# Design review of a nanobody against a methyltransferase domain-containing protein

The nanobody covered a mostly helical surface of its target, a methyltransferase domain-containing protein from Pseudomonadota. Helices from near both ends of the target chain, together with adjoining loops, presented a mix of hydrophobic and charged side chains, which the binder met with all three CDRs and part of its framework. All structures here were modelled, and every effect on binding is a prediction rather than a measurement.

Target sequence: MSARHQEILKDNLFTGKIGAEYEFLRIMCPNHTVLAKRVGETVAEWKPGAALKGVEVGCGTGISTLALLAARDDLTLIAIDSAAKMIDQARESLADYVSRGRVDFRQADALEALKALPAASVDVVASNYAIHNFTQDYRAQVLAEIHRVLVPGGLFVNGDRYAIDDRAAHLADTQAMVRQWFRLFRELDRLDLLEDWIVHLYSDESPEHIMYYQPSLTQLAETGFAVTVDFREGVDTLLKAIKT

Starting nanobody: EVQLVESGGGVVQPGGSLRLSCAASGFPSKGGVLYWYRQAAGIERELIASIFSDGSSNYVDSVKGRFTISRDNSENTMYLQMNSLRAEDTGLYYCAKLTLSSNARSIGAGGVKFVWGQGTLVTVSS

Folding the sequences together gives this model.
């Protein structure tokens, strides 16, 4: 029994601490984990047979970082996050990839880290649930720097939340999501954490931060990208932006 | 120490039925969502059903109408009734419980823990 269990368990990519966080996200925000995998799959299919240099913006604890690195062996990645605790956990969780030179985790401001890179120096920029956290002005600058650092024909892949342009439909989607949060956090007897989640959502929905779907596609096009949307469910979107 | 122990796995023919049990020990019986996961060889672990303390439940599409999750809060036990079993239902079945650290103000960086059972094997073969 135990040996059979160990055999089957080897098929899971997300284990340990990162595995617990992954499974929680699968429950609370199911498309978050779907998009992490789709970001990895998108990079796996990009220019097969050529070694890729990549940058990840907002790597957090390394969920999408792991999806990227596991997707192809010929990717080397600079993974950026401003939060020391996130970077420390990501380094621990992906220590094997770090020791093999597959990823370099950098605690840095995303814009400053991108500005430090040469123009046309990377093949791929990836992000998962990070771009929506930026203010409108900061986001515009980050997108411009992503465009600058990419080679001609390079790929920006983003899995993220893009607000529904119809205000009534967006409100209905948000209410449904918050209803599910109430059910779970009430069951866990942790309404104090729900409070933190609501405050974060309120910030994301503010005029200063909100990332509407169609205006965002327009913004990417005006920055110099050809955009394809490969997945969209509610607010949850996977897009590819190719530097033209 | 908190433990989850699955039982009721075995070998069954296609179209057959099995009832899995998950017994909890070492933590309070009140509250918390209980989950059934399964994992076949070569496939990542899959969440298949969940149940809240009030008995409300959710299922993935591949098992809806065939599987029924239930719980007995007085016995700290959860069940999975599996009917109309198919070959693709073969795998290791786990129960799990979500736990949040009592002092955590964030979910990331160790604020979330899952308590996992060791699993019970279900084999559907002719």
């Amino acid at each position: 029994m135990s040996a059979r269990h160990q055999e089957i368990l080897k098929d899971n990519l997300f284990t340990g601490k990162i595995g617990a966080e992954y499974e929680f996200l699968r429950i609370m925000c199911p498309n978050h984990t779907v998009l992490a995998k789709r970001v990895g799959e998108t990079v796996a299919e990009w220019k097969p047979g050529a070694a890729l240099k990549g940058v990840e913006v907002g790597c957090g604890t390394g969920i999408s970082t792991l999806a990227l690195l596991a997707a192809r062996d010929d990717l080397t990645l600079i993974a950026i996050d401003s939060a020391a605790k996130m970077i420390d956990q990501a380094r621990e969780s992906l220590a094997d990839y770090v020791s093999r030179g597959r990823v370099d985790f950098r605690q840095a401001d995303a814009l400053e880290a991108l500005k430090a890179l040469p123009a046309a120096s990377v093949d791929v920029v990836a992000s998962n649930y990070a771009i929506h956290n930026f203010t409108q002005d900061y986001r515009a600058q980050v997108l411009a720097e992503i465009h600058r650092v990419l080679v001609p024909g390079g790929l920006f892949v983003n899995g993220d939340r893009y607000a529904i342009d119809d205000r009534a439909a967006h409100l209905a989607d948000t209410q449904a999501m918050v209803r599910q949060w109430f059910r779970l956090f009430r069951e866990l007897d942790r309404l104090d954490l729900l409070e933190d989640w609501i405050v974060h959502l309120y910030s994301d929905e503010s005029p200063e931060h909100i990332m509407y779907y169609q205006p965002s596609l327009t913004q990417l096009a005006e920055t110099g990208f050809a955009v394809t949307v490969d997945f969209r469910e509610g607010v949850d979107t996977l897009l590819k932006a190719i530097k033209t | 120490e908190v433990q989850l122990v699955e039982s009721g796995g075995g070998v069954v023919q296609p179209g057959g039925s099995l009832r899995l049990s998950c017994a909890a020990s070492g933590f309070p019986s009140k509250g918390g969502v209980l989950y059934w996961y399964r994992q076949a060889a070569g496939i990542e672990r899959e969440l298949i059903a969940s149940i809240f303390s009030d008995g409300s439940s959710n299922y993935v599409d591949s098992v809806k109408g065939r599987f029924t999750i239930s719980r007995d809060n007085s016995e700290n036990t959860m069940y999975l009734q599996m009917n109309s079993l198919r070959a693709e239902d073969t795998g290791l079945y786990y129960c799990a419980k979500l736990t949040l650290s009592s002092n955590a103000r964030s979910i990331g960086a160790g604020g979330v823990k899952f308590v996992w059972g060791q699993g019970t094997l279900v084999t559907v073969s002719s």

Residues are numbered sequentially along each chain, not by an antibody scheme. Each mutant was built on the best design so far and compared with it.

1. F52R+R105H was strongly disfavored by the calculation. In the starting design, F52 in CDR2 lay against target R183 and E187, while R105 in CDR3 only grazed target D192, L193 and D196. The mutant could not be placed reliably on the target. An arginine beside target R183 may have been repelled, but this pair alone could not show which replacement was responsible.

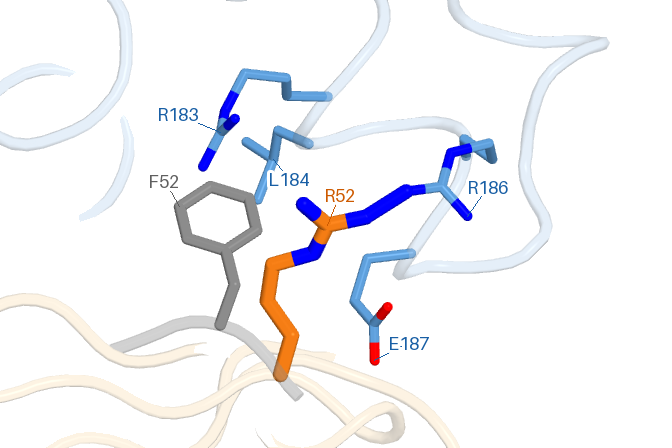
F52R is shown with target R183, L184, R186 and E187, with the old side chain in gray, the new one in orange and target residues in blue. Only one of the repeated predictions is pictured each time, with dashes for its possible hydrogen bonds; the text counts only contacts that most of the models share.

2. A104W in CDR3 was predicted to be neutral. The alanine had hydrogen-bonded to target R190 through its backbone. Tryptophan kept that bond and added contact with target F24 and L193, while framework E44 gained a hydrogen bond to the backbone of target L13. The extra contacts brought no evident advantage, and the starting design was retained.

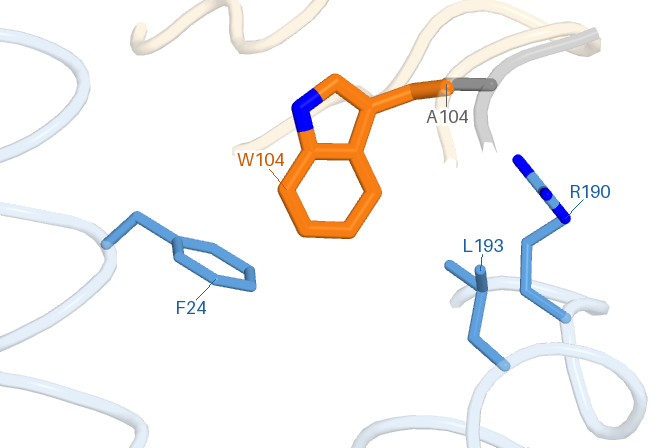
A104W is shown with target F24, R190 and L193.

3. The calculation was indifferent to L100S, which was not kept. This CDR3 leucine had rested against target F185, L188 and R190. Serine gave up the two hydrophobic partners but hydrogen-bonded to R190, and binder R105 gained a bond to the backbone of target D192. The new polar contacts may have offset the lost packing.

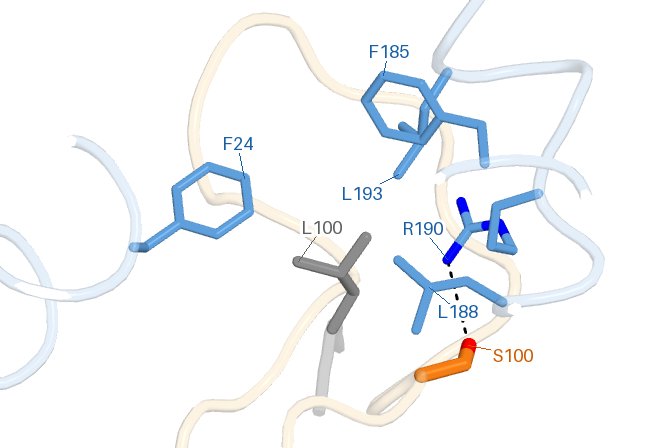
L100S is shown among target F24, F185, L188, R190 and L193.

4. F52K was predicted to be severely deleterious. With the ring gone from target R183 and E187, the modelling found no dependable binding arrangement. A flat, uncharged ring probably suited the aliphatic stems of those residues better than a flexible cation did. This single replacement also suggested that the change at position 52 could account for the first mutant's result.

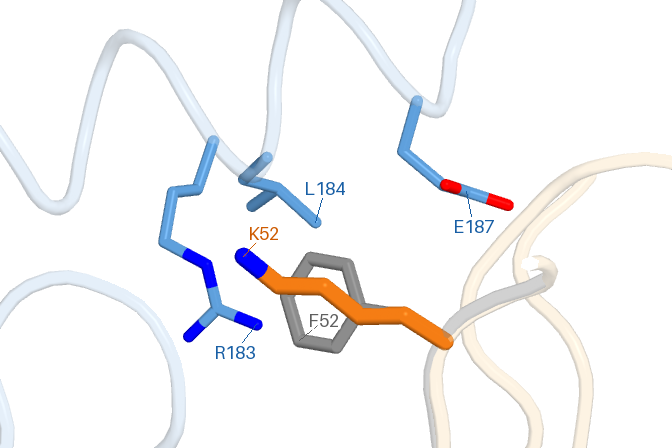
F52K, laid onto the earlier design's pose, is shown with target R183, L184 and E187.

5. A109S in CDR3 was neither favored nor disfavored. The alanine's backbone hydrogen bond to target Q89 disappeared, leaving serine in only glancing contact with target E21. Elsewhere, the backbone of binder G119 gained a bond to target H5. A small polar side chain seemed to offer nothing here, and alanine stayed.

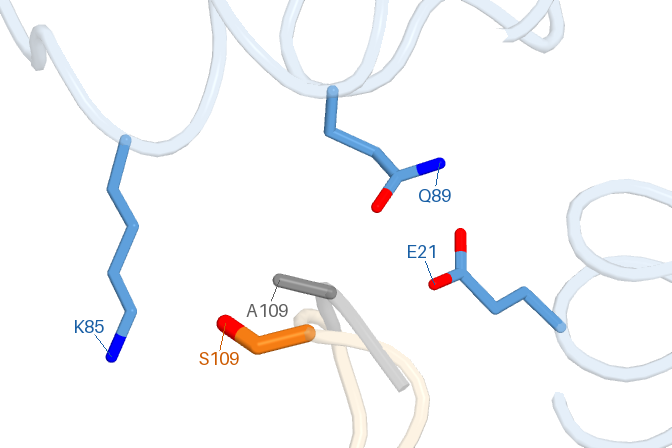
A109S is shown near target E21, K85 and Q89.

6. The calculation heavily disfavored V112L. This CDR3 valine had fitted against target A20 and F24, and the mutant yielded no trustworthy complex. Leucine is also hydrophobic but reaches farther and branches differently, so the likely problem was fit against a closely approaching helix.

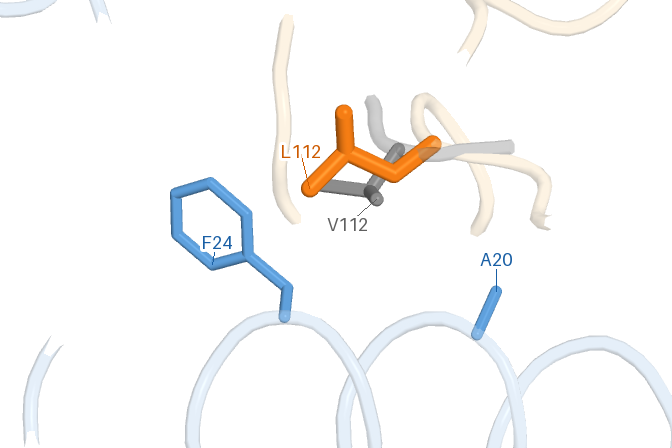
V112L is shown with target A20 and F24.

7. For G31D in CDR1, the predicted effect was neutral. Glycine and aspartate both lay at the fringe of target E187, apparently too loosely engaged for the added negative charge to matter. The starting design remained the best design so far.

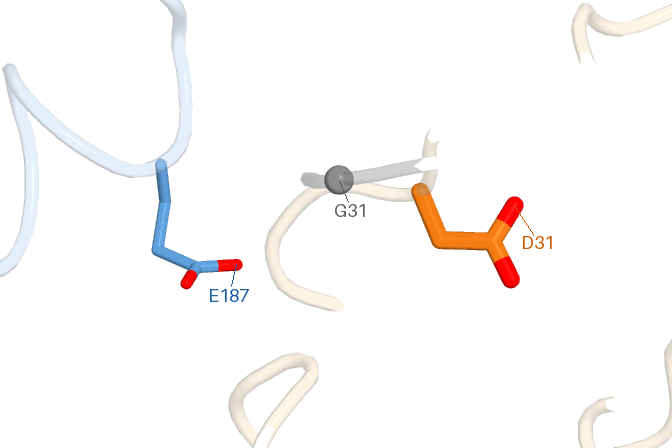
G31D is shown beside target E187.

8. F52N+L100M was predicted to be highly deleterious. The replacements altered both the ring against target R183 and E187 and the leucine against target F185, L188 and R190, and the binder's position became uncertain. Because position 100 had tolerated serine and position 52 had not tolerated lysine, F52N was the likelier cause, though it was not isolated.

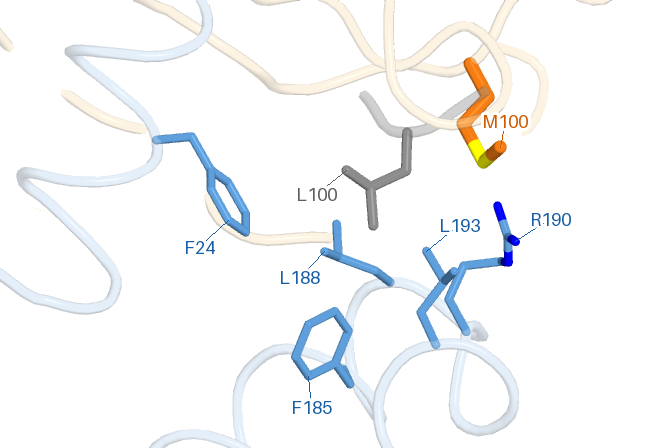
L100M, laid onto the earlier design's pose, is shown with target F24, F185, L188, R190 and L193.

9. F52N+K113R was sharply disfavored by the calculation. K113 in CDR3 had only brushed target A20, and arginine preserved its charge, yet no reliable complex emerged. Suspicion again fell on position 52. Since asparagine is uncharged, loss of the phenylalanine's packing would explain all the mutants at that position better than charge repulsion alone.

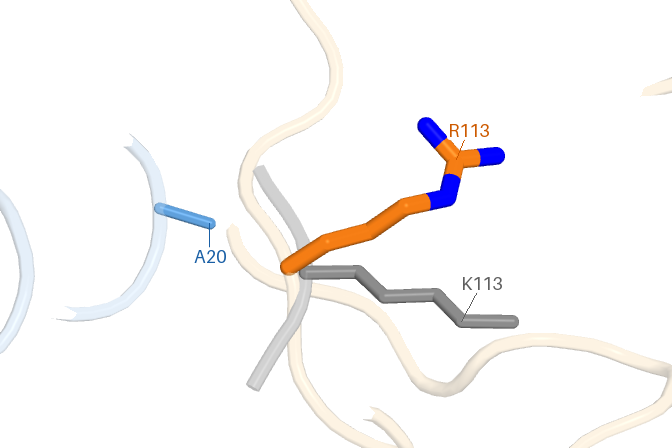
K113R, laid onto the earlier design's pose, is shown near target A20.

10. V112W had a large deleterious effect in the prediction. Where valine had met target A20 and F24, the much bulkier indole left the binder without a well-defined placement. Together with V112L, this suggested a space with little room for anything larger than valine.

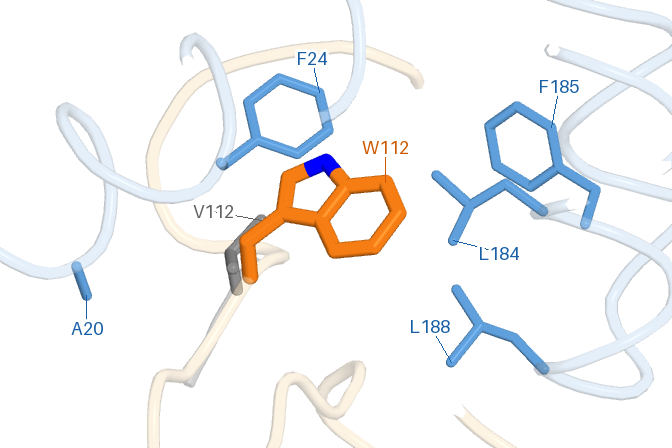
V112W is shown with target A20, F24, L184, F185 and L188.

11. S101R in CDR3 came out neutral in the calculation. Serine's backbone had hydrogen-bonded to target R190, whereas arginine made only marginal contact with it. That bond appeared dispensable, but with nothing gained the starting design still stood.

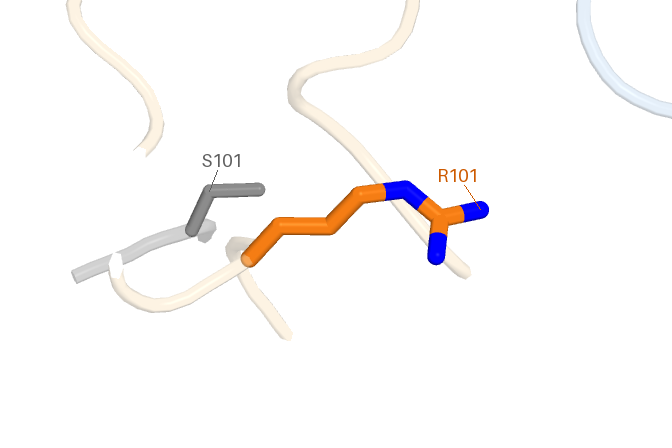
S101R is shown with no target residue close enough to be drawn.

12. G108W in CDR3 was predicted to be beneficial. Glycine had scarcely reached target E21, while tryptophan spread across target E21, L25, T61 and M86. The backbones of binder A109 and G110 also gained hydrogen bonds to target E21 and Q89, respectively. Filling this unused surface apparently outweighed the loss of contacts from binder L98 to target L184 and from binder L100 to target F185. The mutant became the best design so far.

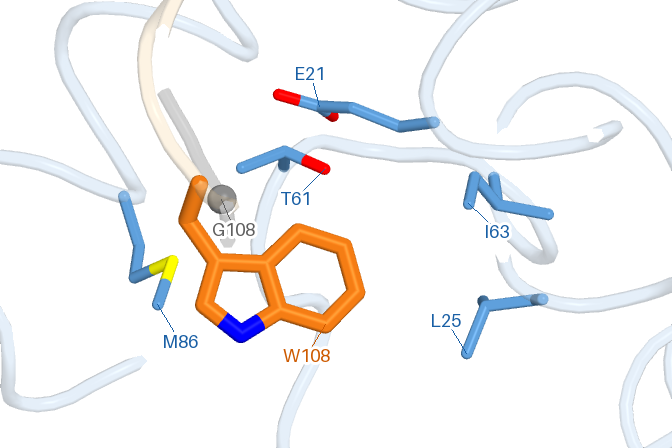
G108W is shown among target E21, L25, T61, I63 and M86.

13. L98I+A109F was strongly favored by the calculation over the G108W design. In CDR3, I98 kept the leucine's contacts with target F24 and L188 and added target I27. F109 preserved the backbone bonds to target E21 and Q89 and laid its ring against target K85, M86 and Q89. Some neighboring contacts were lost, including that of binder W108 with target M86. Broader nonpolar packing plausibly explained the gain, although neither replacement was tested alone. Both were carried forward.

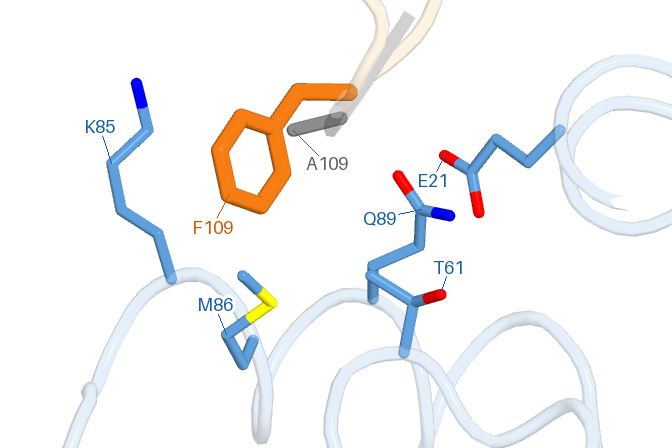
A109F is shown with target E21, T61, K85, M86 and Q89.

14. S102D in CDR3 made no appreciable difference to predicted binding. Serine had been at the limit of contact with target R190, and aspartate remained there without forming a salt bridge. A nearby opposite charge was apparently not enough, and the replacement was set aside.

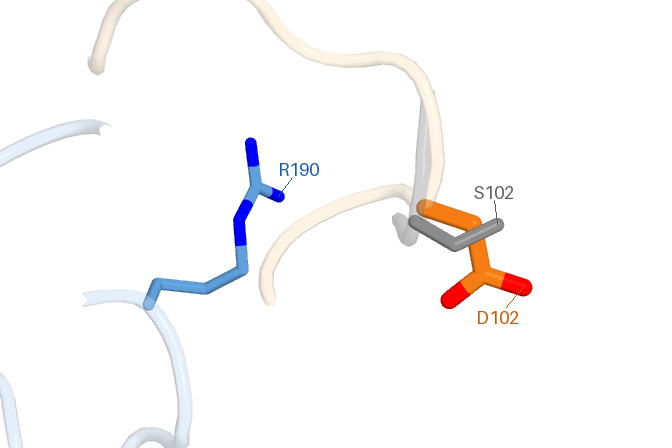
S102D is shown near target R190.

15. The calculation favored G32R in CDR1. In the best design so far, glycine made only slight contact with target E187, and so did the arginine that replaced it. However, neighboring binder V33 gained a backbone hydrogen bond to E187, and binder I107 regained contact with target W197. Replacing glycine may have steadied the loop, or the positive charge may have attracted the glutamate from a distance, but the contacts did not settle the cause. G32R was kept.

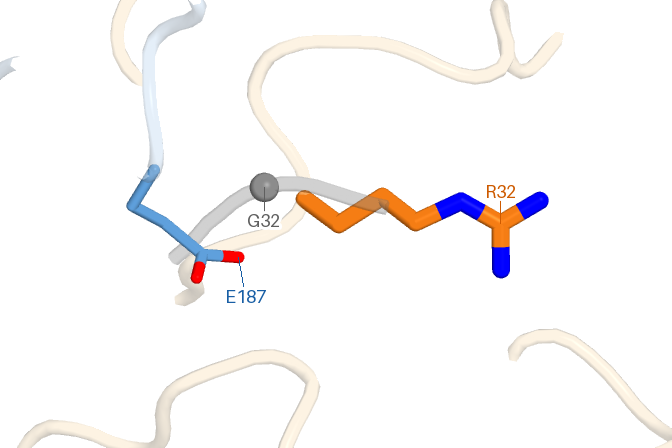
G32R is shown beside target E187.

16. V33I in CDR1 was predicted to be strongly deleterious and was dropped. Isoleucine still lay against target E187 but lost the valine's backbone hydrogen bond to it. The binder shifted, and framework Q39 lost its hydrogen bonds to target I8 and N12, along with its packing against I8. One extra methylene group may have displaced the nanobody enough to disturb another part of the interface.

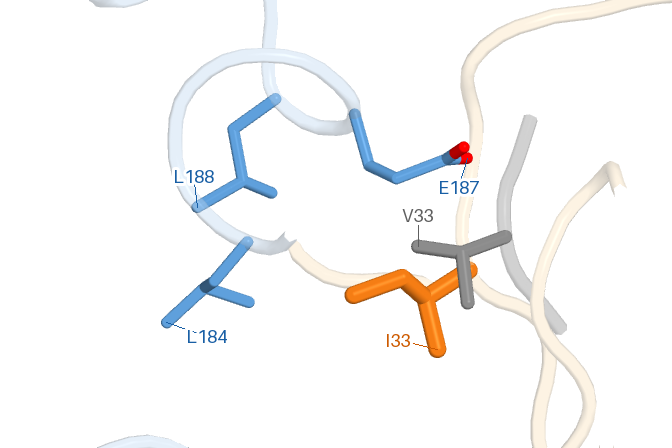
V33I is shown with target L184, E187 and L188.

The best design overall carried G32R+L98I+G108W+A109F. The calculation favored it over the start by a wide margin and modelled its interface with confidence.

Final nanobody: EVQLVESGGGVVQPGGSLRLSCAASGFPSKGRVLYWYRQAAGIERELIASIFSDGSSNYVDSVKGRFTISRDNSENTMYLQMNSLRAEDTGLYYCAKITLSSNARSIWFGGVKFVWGQGTLVTVSS

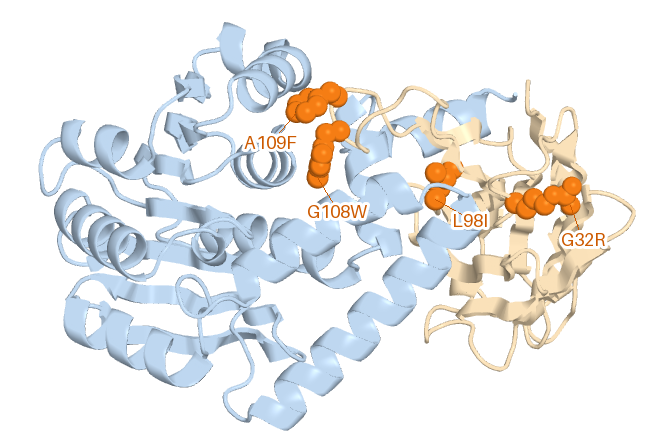
The whole final complex is shown with the target in pale blue, the binder in pale orange and the side chains that differ from the start as orange spheres.

For this target, the predictions favored a hydrophobic CDR3 gathered around target F24, with binder I98, I107, V112 and F114 all touching it. They also favored a large aromatic at binder position 108, which in the final model met target E21, L25 and W197, and the pairing of I98 with F109, whose ring covered target K85, M86 and Q89. Polar framework contacts accompanied this patch, including salt bridges from binder E44 to target K37 and from binder R45 to target E23, though those positions were never varied.

Around target R183 and E187, the predictions favored phenylalanine at binder position 52, valine at 33 and arginine over glycine at 32. They argued against polar or charged replacements at 52 and against enlarging the valines at 33 and 112, even by one carbon. Binder positions 31, 100, 101, 102 and 104 each tolerated a substantial change without predicted benefit, so added bulk, charge or contact was not in itself enough.